# Design review: a nanobody against an Actinomycetes tRNA adenosine deaminase

A methionine on a helix, flanked by acidic residues, was the most distinctive feature of this site on the target, a tRNA adenosine deaminase from Actinomycetes. The starting nanobody covered that methionine and ran its third binding loop, CDR3, along a neighbouring target loop. All structures and binding effects described here were computed, not measured, and may be mistaken.

Target sequence: MTVLDHGDDDSGDFAAIAYREEEYWDVDLLPVTLTHDLKGLIHALRQQPSISGSLGLVSVGDDFFIIVRVYGEDVSLFLSDVTASVDWQVARDVLDYLDIDQPDDDDLDQVLPAGDLSIVADLGLDEMELGALAGDLDLYPDEVLASVSERLGFAQSFQRVLDGMG

Starting nanobody: EVQLVESGGGLVQPGGSLTLSCAASGFTVSTADSAWYRQAPGKKRELVAGINREGIIKYADSVKGRFTISRDNAKNSVYLQMNSLRAEDTAVYYCAALRFLGNGLITQMYWGQGTLVTVSS

Predicted structure:
């Protein structure tokens, strides 16, 4: 599996949608502007029919990822690191959506995920497993999302999409 | 300070039994999701058994019927009873806990340092 180049720029940011109209997953890139537009991302996901809901997969540089799941009017969110809200408005918007206060404790030096750890549990990645991936400081955000795609069964489509970015 | 301390590992013959213990401090195990993971040399770390805050238990297929996870809230500890041990169960076993903060919407993952189980054939 080819991962993105993790240099010192932001050219690796992406937003992707994963969905199923039948038994197999499809993955497409979304406009990169949706990496910082939560409302736009939710709107795009809602427009795509999907048996179990559509998934939005957002990766921002070497810093954080977001998973969004939209099924009808139901929206579920997972943010890999609440401290991202210090520098990124989209992360603040996730916390606002979840009604979570921004972190103000300067003793927290660790990655702290927020949101629905069960967001893809019915699809094959349970709460403890997603928590372990999000907390793994040796993995970049896109590598975590690649592992998610492998567990859910769309690794090849996801990698094809990422290969097309470069 | 949160700590997870595993104990009970060792050398055992095939068909034997061991009980692993995970003593937690700095949080209450009844408010967390707890699990045992294992990692054999050259293998990925894998879930063995988990018990969530509501008491729902899950096992890996490879250990189902042989291993039992339990939680003792009075001792603030999680246990793994391992029966009918096989050579493929040889691994370092890790206790893990997922704490819930911020009205249950913020999480933090903790790991113990691991305890070695060797099943010699």
């Amino acid at each position: 599996m080819t991962v993105l180049d993790h240099g010192d720029d932001d050219s690796g940011d992406f937003a992707a949608i994963a969905y199923r109209e039948e038994e197999y997953w499809d993955v497409d890139l979304l406009p990169v502007t949706l990496t910082h537009d939560l409302k736009g991302l939710i709107h795009a996901l809602r427009q795509q029919p999907s048996i179990s809901g559509s998934l939005g997969l957002v990766s921002v540089g070497d810093d954080f990822f977001i998973i969004v799941r939209v099924y009808g009017e139901d929206v579920s969110l997972f943010l890999s690191d609440v401290t991202a809200s210090v520098d990124w408005q989209v992360a603040r918007d996730v916390l606002d959506y979840l009604d979570i206060d921004q972190p103000d404790d300067d003793d927290l030096d660790q990655v702290l995920p927020a949101g629905d750890l069960s967001i893809v549990a019915d699809l094959g990645l349970d709460e403890m497993e997603l928590g372990a991936l999000a907390g793994d400081l040796d993995l970049y955000p896109d590598e975590v999302l690649a592992s998610v795609s492998e567990r859910l069964g769309f690794a090849q489509s996801f990698q094809r999409v990422l290969d097309g970015m470069g | 300070e949160v700590q997870l301390v595993e104990s009970g590992g060792g050398l055992v013959q095939p068909g034997g039994s061991l009980t692993l213990s995970c003593a937690a401090s700095g949080f209450t195990v009844s408010t967390a999701d707890s699990a045992w993971y294992r990692q054999a040399p050259g293998k990925k770390r894998e879930l063995v058994a988990g018990i969530n805050r509501e008491g729902i238990i899950k096992y890996a297929d490879s250990v189902k019927g042989r291993f039992t996870i339990s939680r003792d809230n009075a001792k603030n500890s999680v246990y793994l009873q391992m029966n009918s041990l096989r050579a493929e169960d040889t691994a370092v076993y890790y206790c893990a806990a997922l704490r819930f903060l911020g009205n249950g919407l913020i999480t933090q993952m903790y790991w113990g340092q691991g305890t070695l189980v060797t099943v010699s054939s």

Residues are numbered sequentially along each chain, not by an antibody scheme. Each trial was made on the best design so far, called the baseline, and compared with it.

## 1. A96K

A96K, at the base of CDR3, was predicted to bind far worse and was dropped. The alanine had only grazed target M128, and with lysine the nanobody could not be placed reliably. A long, charged side chain was probably hard to accommodate so near the nonpolar methionine.

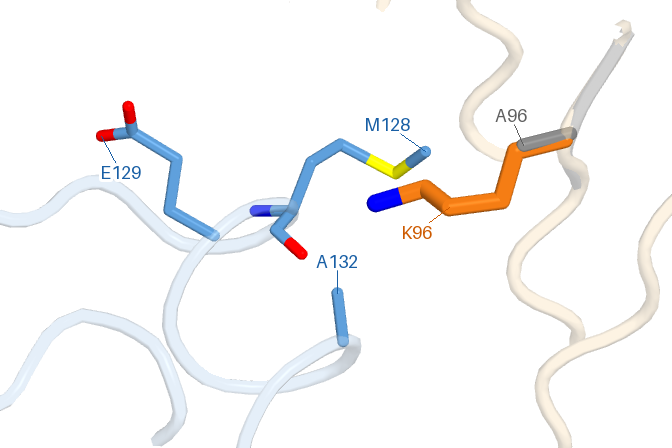
A96K laid onto the baseline pose near target M128, E129 and A132, with the old side chain gray, the new one orange and target residues blue. Throughout, dashed lines are the polar contacts of just the one model drawn; the text goes by what most predictions agree on, which may be fewer bonds.

## 2. T107F

T107F in CDR3 gave a better predicted binder and became the baseline. The threonine had formed a backbone-to-backbone hydrogen bond with target P113 and rested against target L117. Phenylalanine kept both and added packing against target F78, P113 and A114. The ring probably helped by covering nonpolar surface beyond the reach of threonine, while the main chain stayed paired with the target loop.

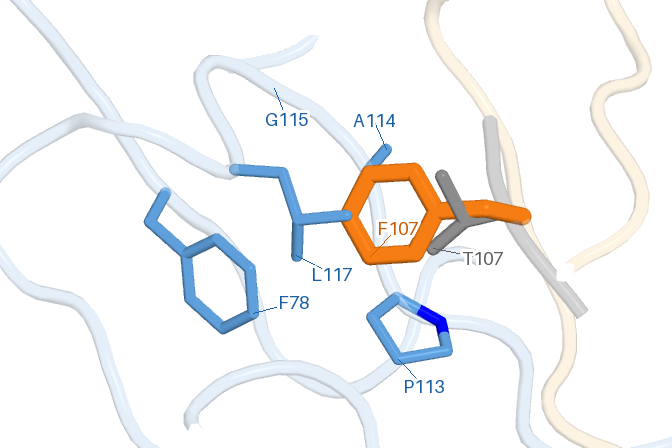
T107F with target F78, P113, A114, G115 and L117.

## 3. T28S

T28S in CDR1 left predicted binding about the same and was not kept. Neither residue made a lasting contact with the target, so the methyl group that was removed had no evident role at the interface.

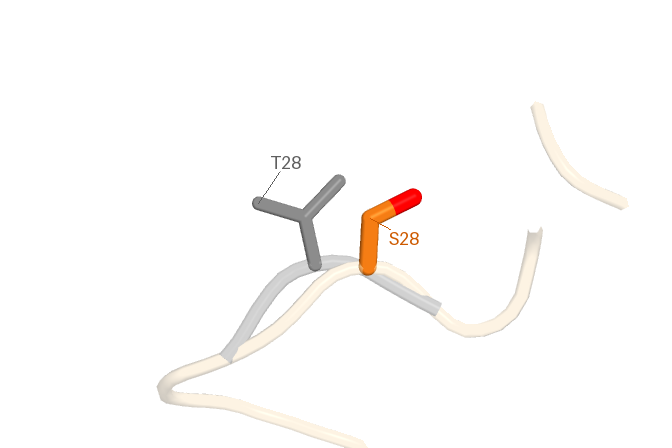
T28S, with no target residue near enough to be drawn.

## 4. I106W

I106W in CDR3 was expected to hurt, and the baseline stood. Isoleucine had lain against target I100 and L112, whereas the tryptophan variant had no dependable bound structure. With F107 next door, the loop may have had no good place for another large ring.

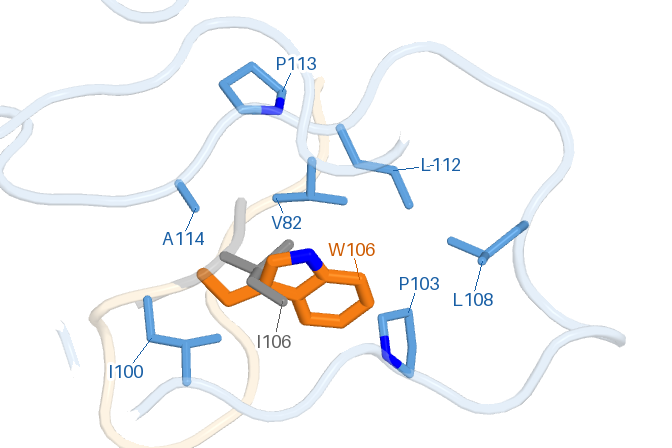
I106W with target residues including V82, I100, L112 and P113.

## 5. F100I

F100I in CDR3 made little difference to predicted binding and was set aside. Phenylalanine had packed against target L117, but isoleucine held no steady contact, and nanobody F107 also lost its contact with target F78. Neither interaction seemed essential, which suggested that the earlier gain from F107 did not depend mainly on reaching F78.

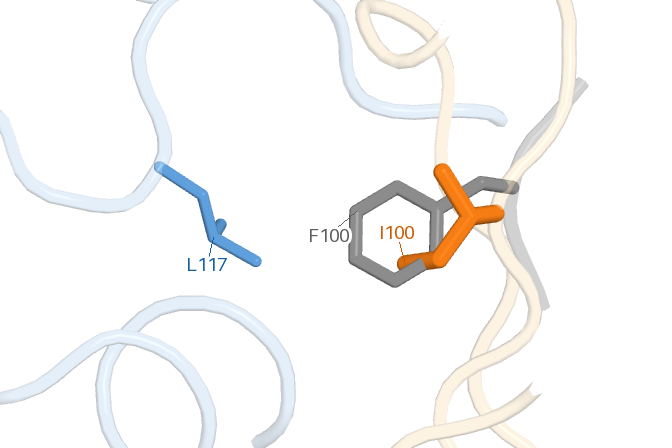
F100I with target L117.

## 6. K58R

K58R in CDR2 was predicted to bind about as well as the baseline, so lysine stayed. Lysine had made a salt bridge with target D126. Arginine kept it, packed against that aspartate and bridged to target E129 as well, while nanobody framework residue L47 gained contact with E129. However, arginine also came close to the positive charge of target R151, and that repulsion may have cancelled the benefit.

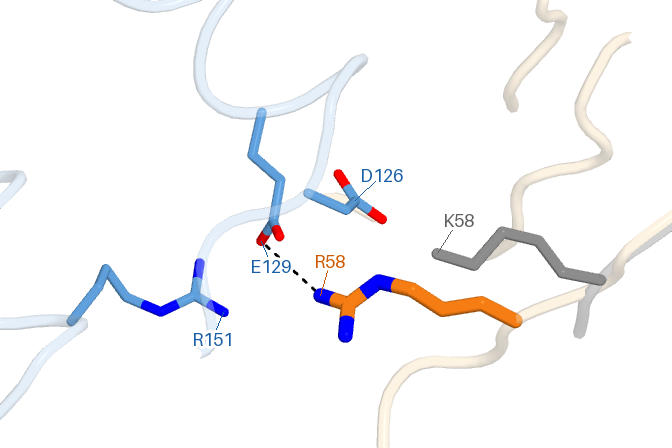
K58R with target D126, E129 and R151.

## 7. M109F

M109F, late in CDR3, was a predicted gain and joined T107F in the baseline. The nanobody methionine had touched M128 and A132 on the target helix, and phenylalanine extended that contact to target G131. Glycine and alanine leave a low, open patch on a helix, which a flat, rigid ring could plausibly cover better than a flexible chain.

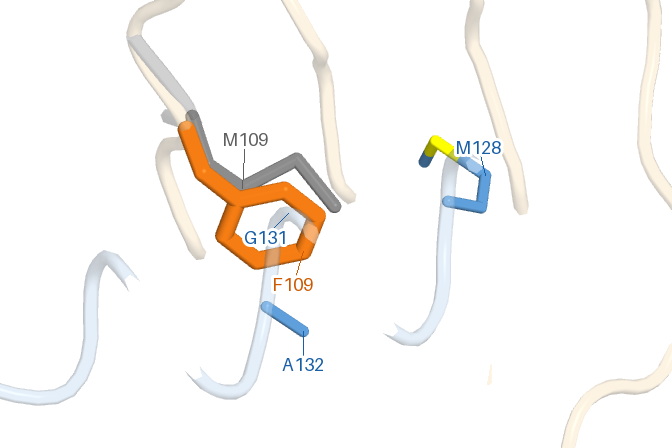
M109F with target M128, G131 and A132.

## 8. F109T

F109T, at the same CDR3 position, produced a far poorer predicted binder, and phenylalanine was retained. Packing across target M128, G131 and A132 shrank to a faint touch on G131. Threonine is short and partly polar, and the order of phenylalanine, then methionine, then threonine suggested that this patch rewarded broad nonpolar coverage.

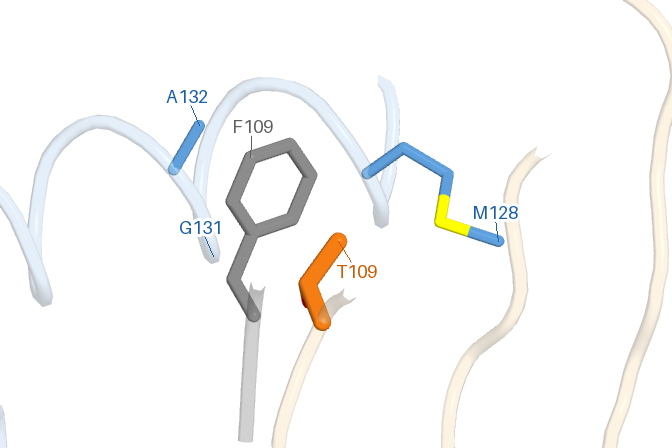
F109T with target M128, G131 and A132.

## 9. I106W

I106W, now tried on the baseline carrying F109, was a large predicted loss and was discarded. Isoleucine had again been seated on target I100 and L112, and again no convincing complex emerged with tryptophan. Better coverage of the helix evidently did not relieve the difficulty in this part of CDR3, where F107 was still the neighbour.

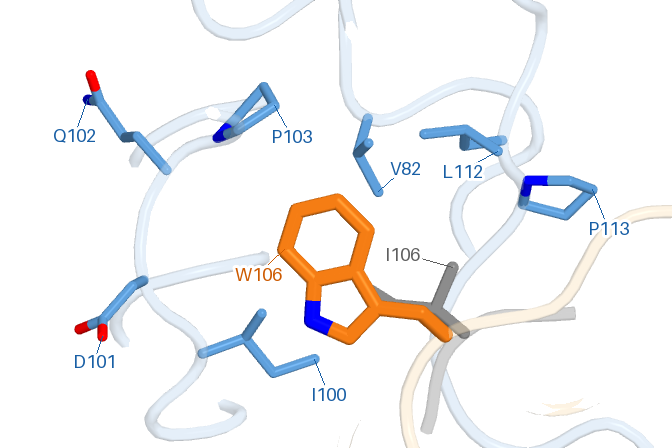
I106W with target residues including I100, D101, L112 and P113.

## 10. D33Y/A96S/F107P

D33Y/A96S/F107P, spanning CDR1 and CDR3, was predicted to bind far worse and went no further. Nanobody D33 had sat near the like charge of target E127, and A96 had brushed target M128. F107 had covered target F78, P113, A114, G115 and L117 while bonding to the P113 backbone.

The variant's position on the target was uncertain. Proline lacks both the aromatic ring and a backbone NH to donate, which made it a plausible cause, but the effects of the three edits could not be separated.

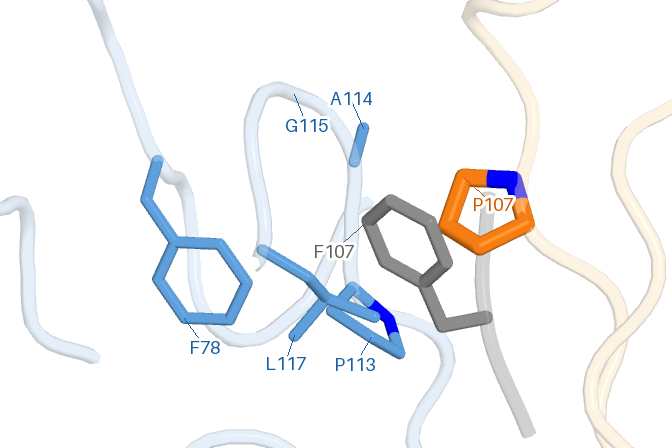
F107P with target F78, P113, A114, G115 and L117.

## 11. F107L

F107L alone, in CDR3, was expected to hurt badly, leaving the baseline unchanged. The ring's broad contact with target F78 and the loop from P113 to L117 gave way to a model with no settled binding position. Leucine is also hydrophobic, so that property was apparently not enough. Shape may have mattered, although the contacts did not explain why the starting threonine had been tolerated.

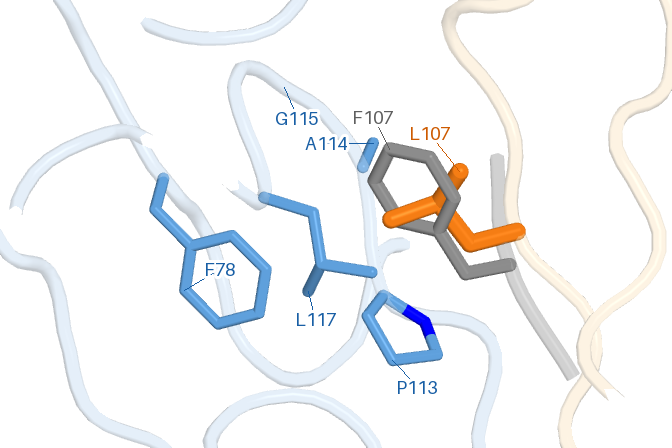
F107L with target F78, P113, A114, G115 and L117.

## 12. R99E/I106W/F107S

R99E/I106W/F107S, all in CDR3, was predicted to bind better, and all three edits entered the baseline. Nanobody position 99 had no stable target contact before or after. Position 106 left target I100 and L112 and, as tryptophan, took over the backbone hydrogen bond with target P113 from position 107. It also packed against target P113, L117 and E127 and hydrogen-bonded to the backbone of target G115. S107 only skimmed target L112 and P113.

The neighbours changed too. The backbone pairing with target G115 passed from nanobody L105 to G104, and nanobody Q108 came off target L112. This looked like a one-residue slip in the register of CDR3, which put tryptophan roughly where phenylalanine had been. Shrinking residue 107 may have freed that space, which would explain why I106W alone had twice been a predicted loss. No trial isolated R99E or F107S, so the gain belonged to the combination.

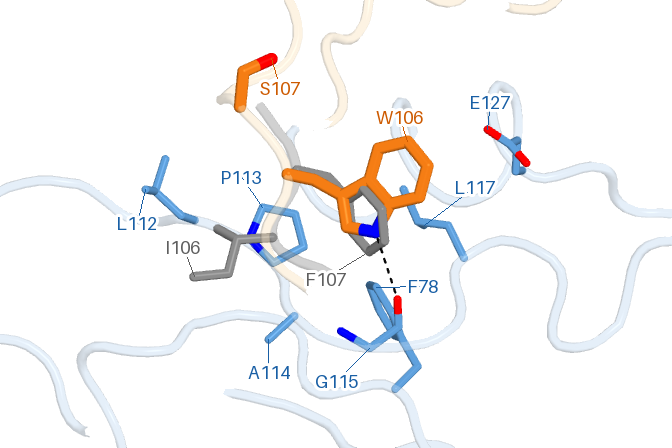
I106W/F107S with target residues including P113, G115, L117 and E127.

## 13. N103Y

N103Y in CDR3 made a poorer predicted binder and was not adopted. Asparagine had lightly touched target D99, I100 and D101, while tyrosine kept only a marginal contact with I100. A small polar residue may have suited this acidic edge or the bend of CDR3, but such faint contacts gave no firm explanation.

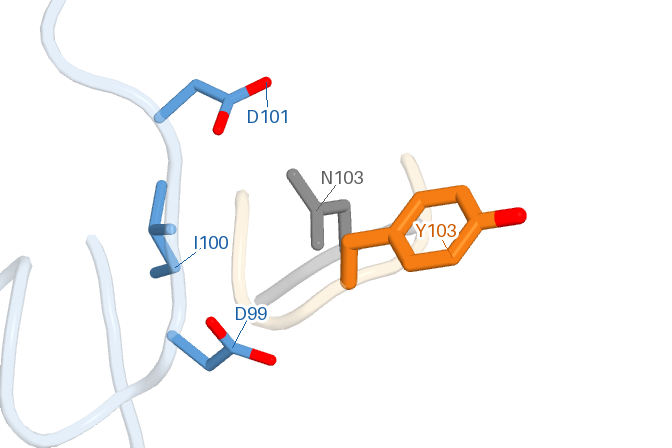
N103Y with target D99, I100 and D101.

## 14. N103L/G104I/F109R

The CDR3 edits N103L/G104I/F109R brought a large predicted loss and were rejected. In the baseline, N103 had bordered target D99 to D101, G104 had paired with the backbone of target G115, and F109 had covered target M128, G131 and A132. The variant yielded no trustworthy arrangement on the target. A branched residue in place of glycine could have strained the backbone pairing, and arginine was an unlikely match for the nonpolar helix patch, but no single edit could be blamed.

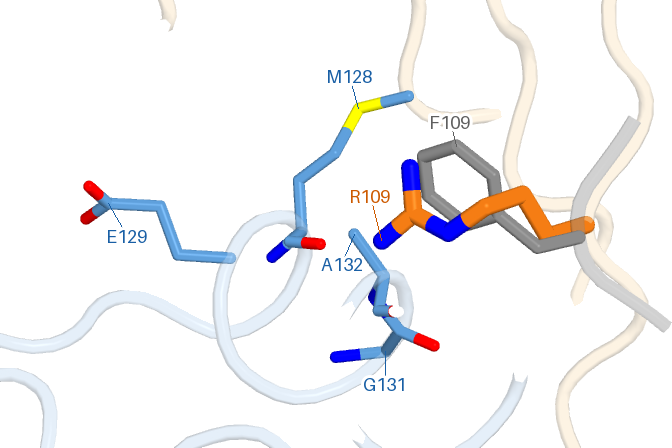
F109R laid onto the baseline pose, with target M128, E129, G131 and A132.

## 15. R53Q

With R53Q in CDR2, the nanobody was predicted to bind far worse, so arginine remained. It had formed a salt bridge with target E127, whereas the shorter, neutral glutamine found no regular partner. Nanobody W106 also lost its packing against E127. The salt bridge may therefore have both supplied charge attraction and held the glutamate against the tryptophan.

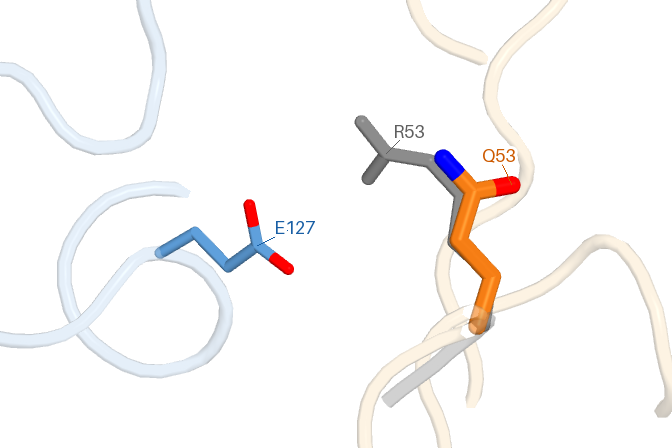
R53Q with target E127.

## 16. A97L

A97L, at the base of CDR3, gave a much poorer predicted binder and was dropped. Alanine and leucine each made only glancing contact with target M128, so the contacts did not account for the loss. The extra bulk may have disturbed the footing of the loop, next to where nanobody L98 met target L117 and M128.

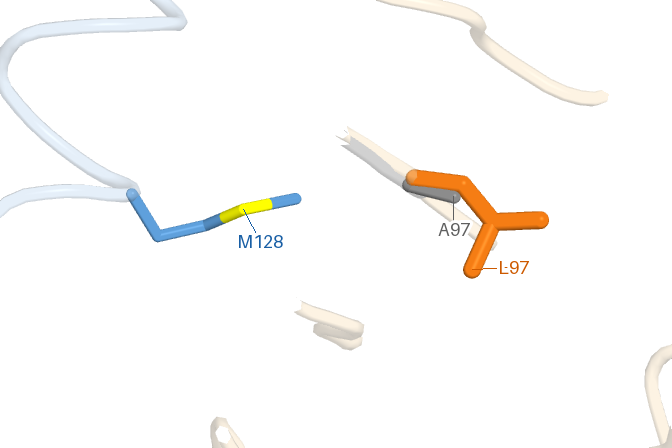
A97L with target M128.

## 17. N103I

N103I in CDR3 was a predicted loss, and asparagine was kept. Isoleucine stayed in faint contact with target D99 and I100 but no longer reached D101. Elsewhere, nanobody L105 lost its packing against target I100, as did nanobody A35 against target M128. Together with N103Y, this hinted that a bulkier, less polar residue here disturbed how the loop sat.

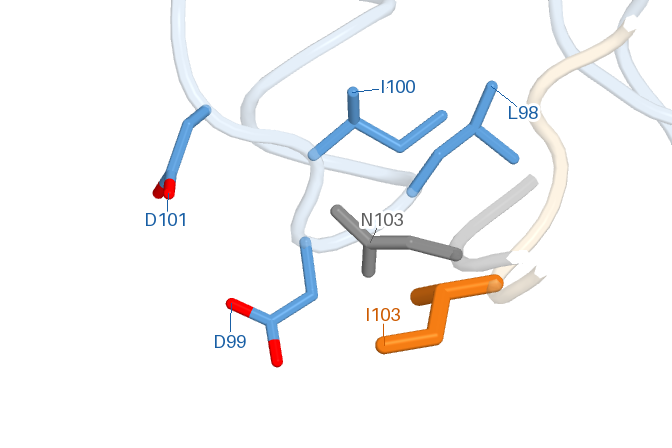
N103I with target L98, D99, I100 and D101.

## 18. S34D/L101N/G104T

S34D/L101N/G104T, across CDR1 and CDR3, was expected to hurt severely and was not carried forward. Nanobody S34 and L101 had only just reached target M128 and L112, respectively, while G104 had bonded to the backbone of target G115. No well-defined binding mode was found for the variant. Glycine permits backbone angles that threonine disfavors, so its loss was one possible cause, but the new charge near M128 or the polar residue at 101 could also have contributed.

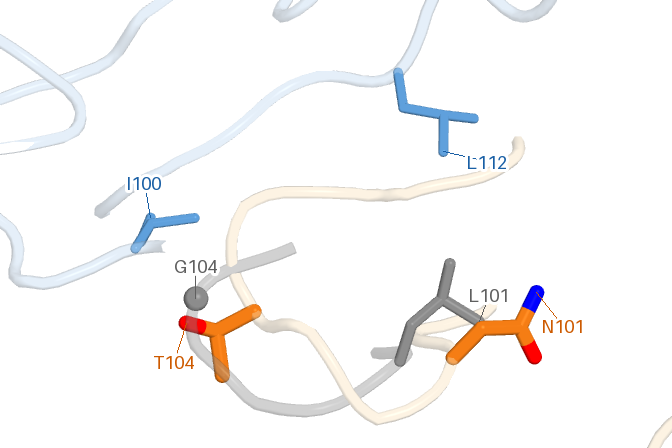
L101N/G104T laid onto the baseline pose, with target I100 and L112.

## The resulting design

The best design came from trial 12. It differed from the start by R99E/I106W/T107S/M109F and was a far better predicted binder, with a confidently modelled interface.

Final nanobody: EVQLVESGGGLVQPGGSLTLSCAASGFTVSTADSAWYRQAPGKKRELVAGINREGIIKYADSVKGRFTISRDNAKNSVYLQMNSLRAEDTAVYYCAALEFLGNGLWSQFYWGQGTLVTVSS

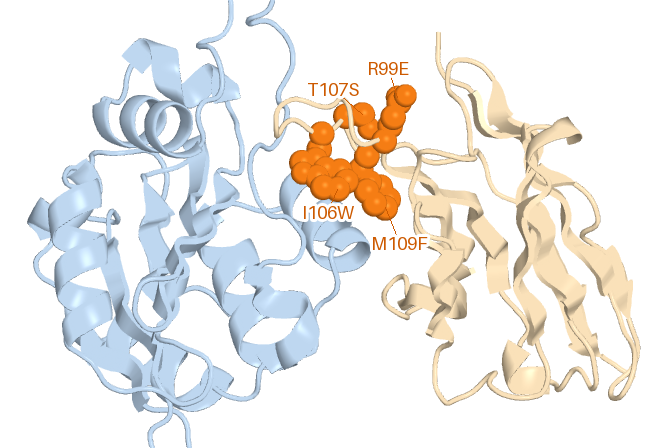
The whole final complex, with the target pale blue, the nanobody pale orange and side chains that differ from the start as orange spheres.

## What the target favored

The predictions favored aromatic side chains at two places. On the target helix, phenylalanine was the best residue tried at nanobody position 109, covering M128, G131 and A132. Beside target P113 and L117, the ring could come from nanobody F107 or, in the best design, from W106 accompanied by S107 and E99. Backbone hydrogen bonds to target P113 and G115 persisted in both registers. Nanobody A35, L98 and L105 added nonpolar packing, although none was varied.

The acidic target residues around M128 were best met by positive charge from CDR2. Nanobody R53 opposite target E127 was strongly preferred over glutamine. Lysine sufficed at position 58, where it bridged to target D126 and E129 in the final model.

The predictions argued against lysine at nanobody position 96, leucine at 97, bulky replacements for N103 and a small polar residue at 109. They also disfavored W106 beside F107, and leucine in place of that phenylalanine. Glycine remained the safer choice at 104, though it was only ever replaced along with other edits. Above all, they favored treating positions 106 and 107 as a pair, with a single aromatic ring between them facing the target loop.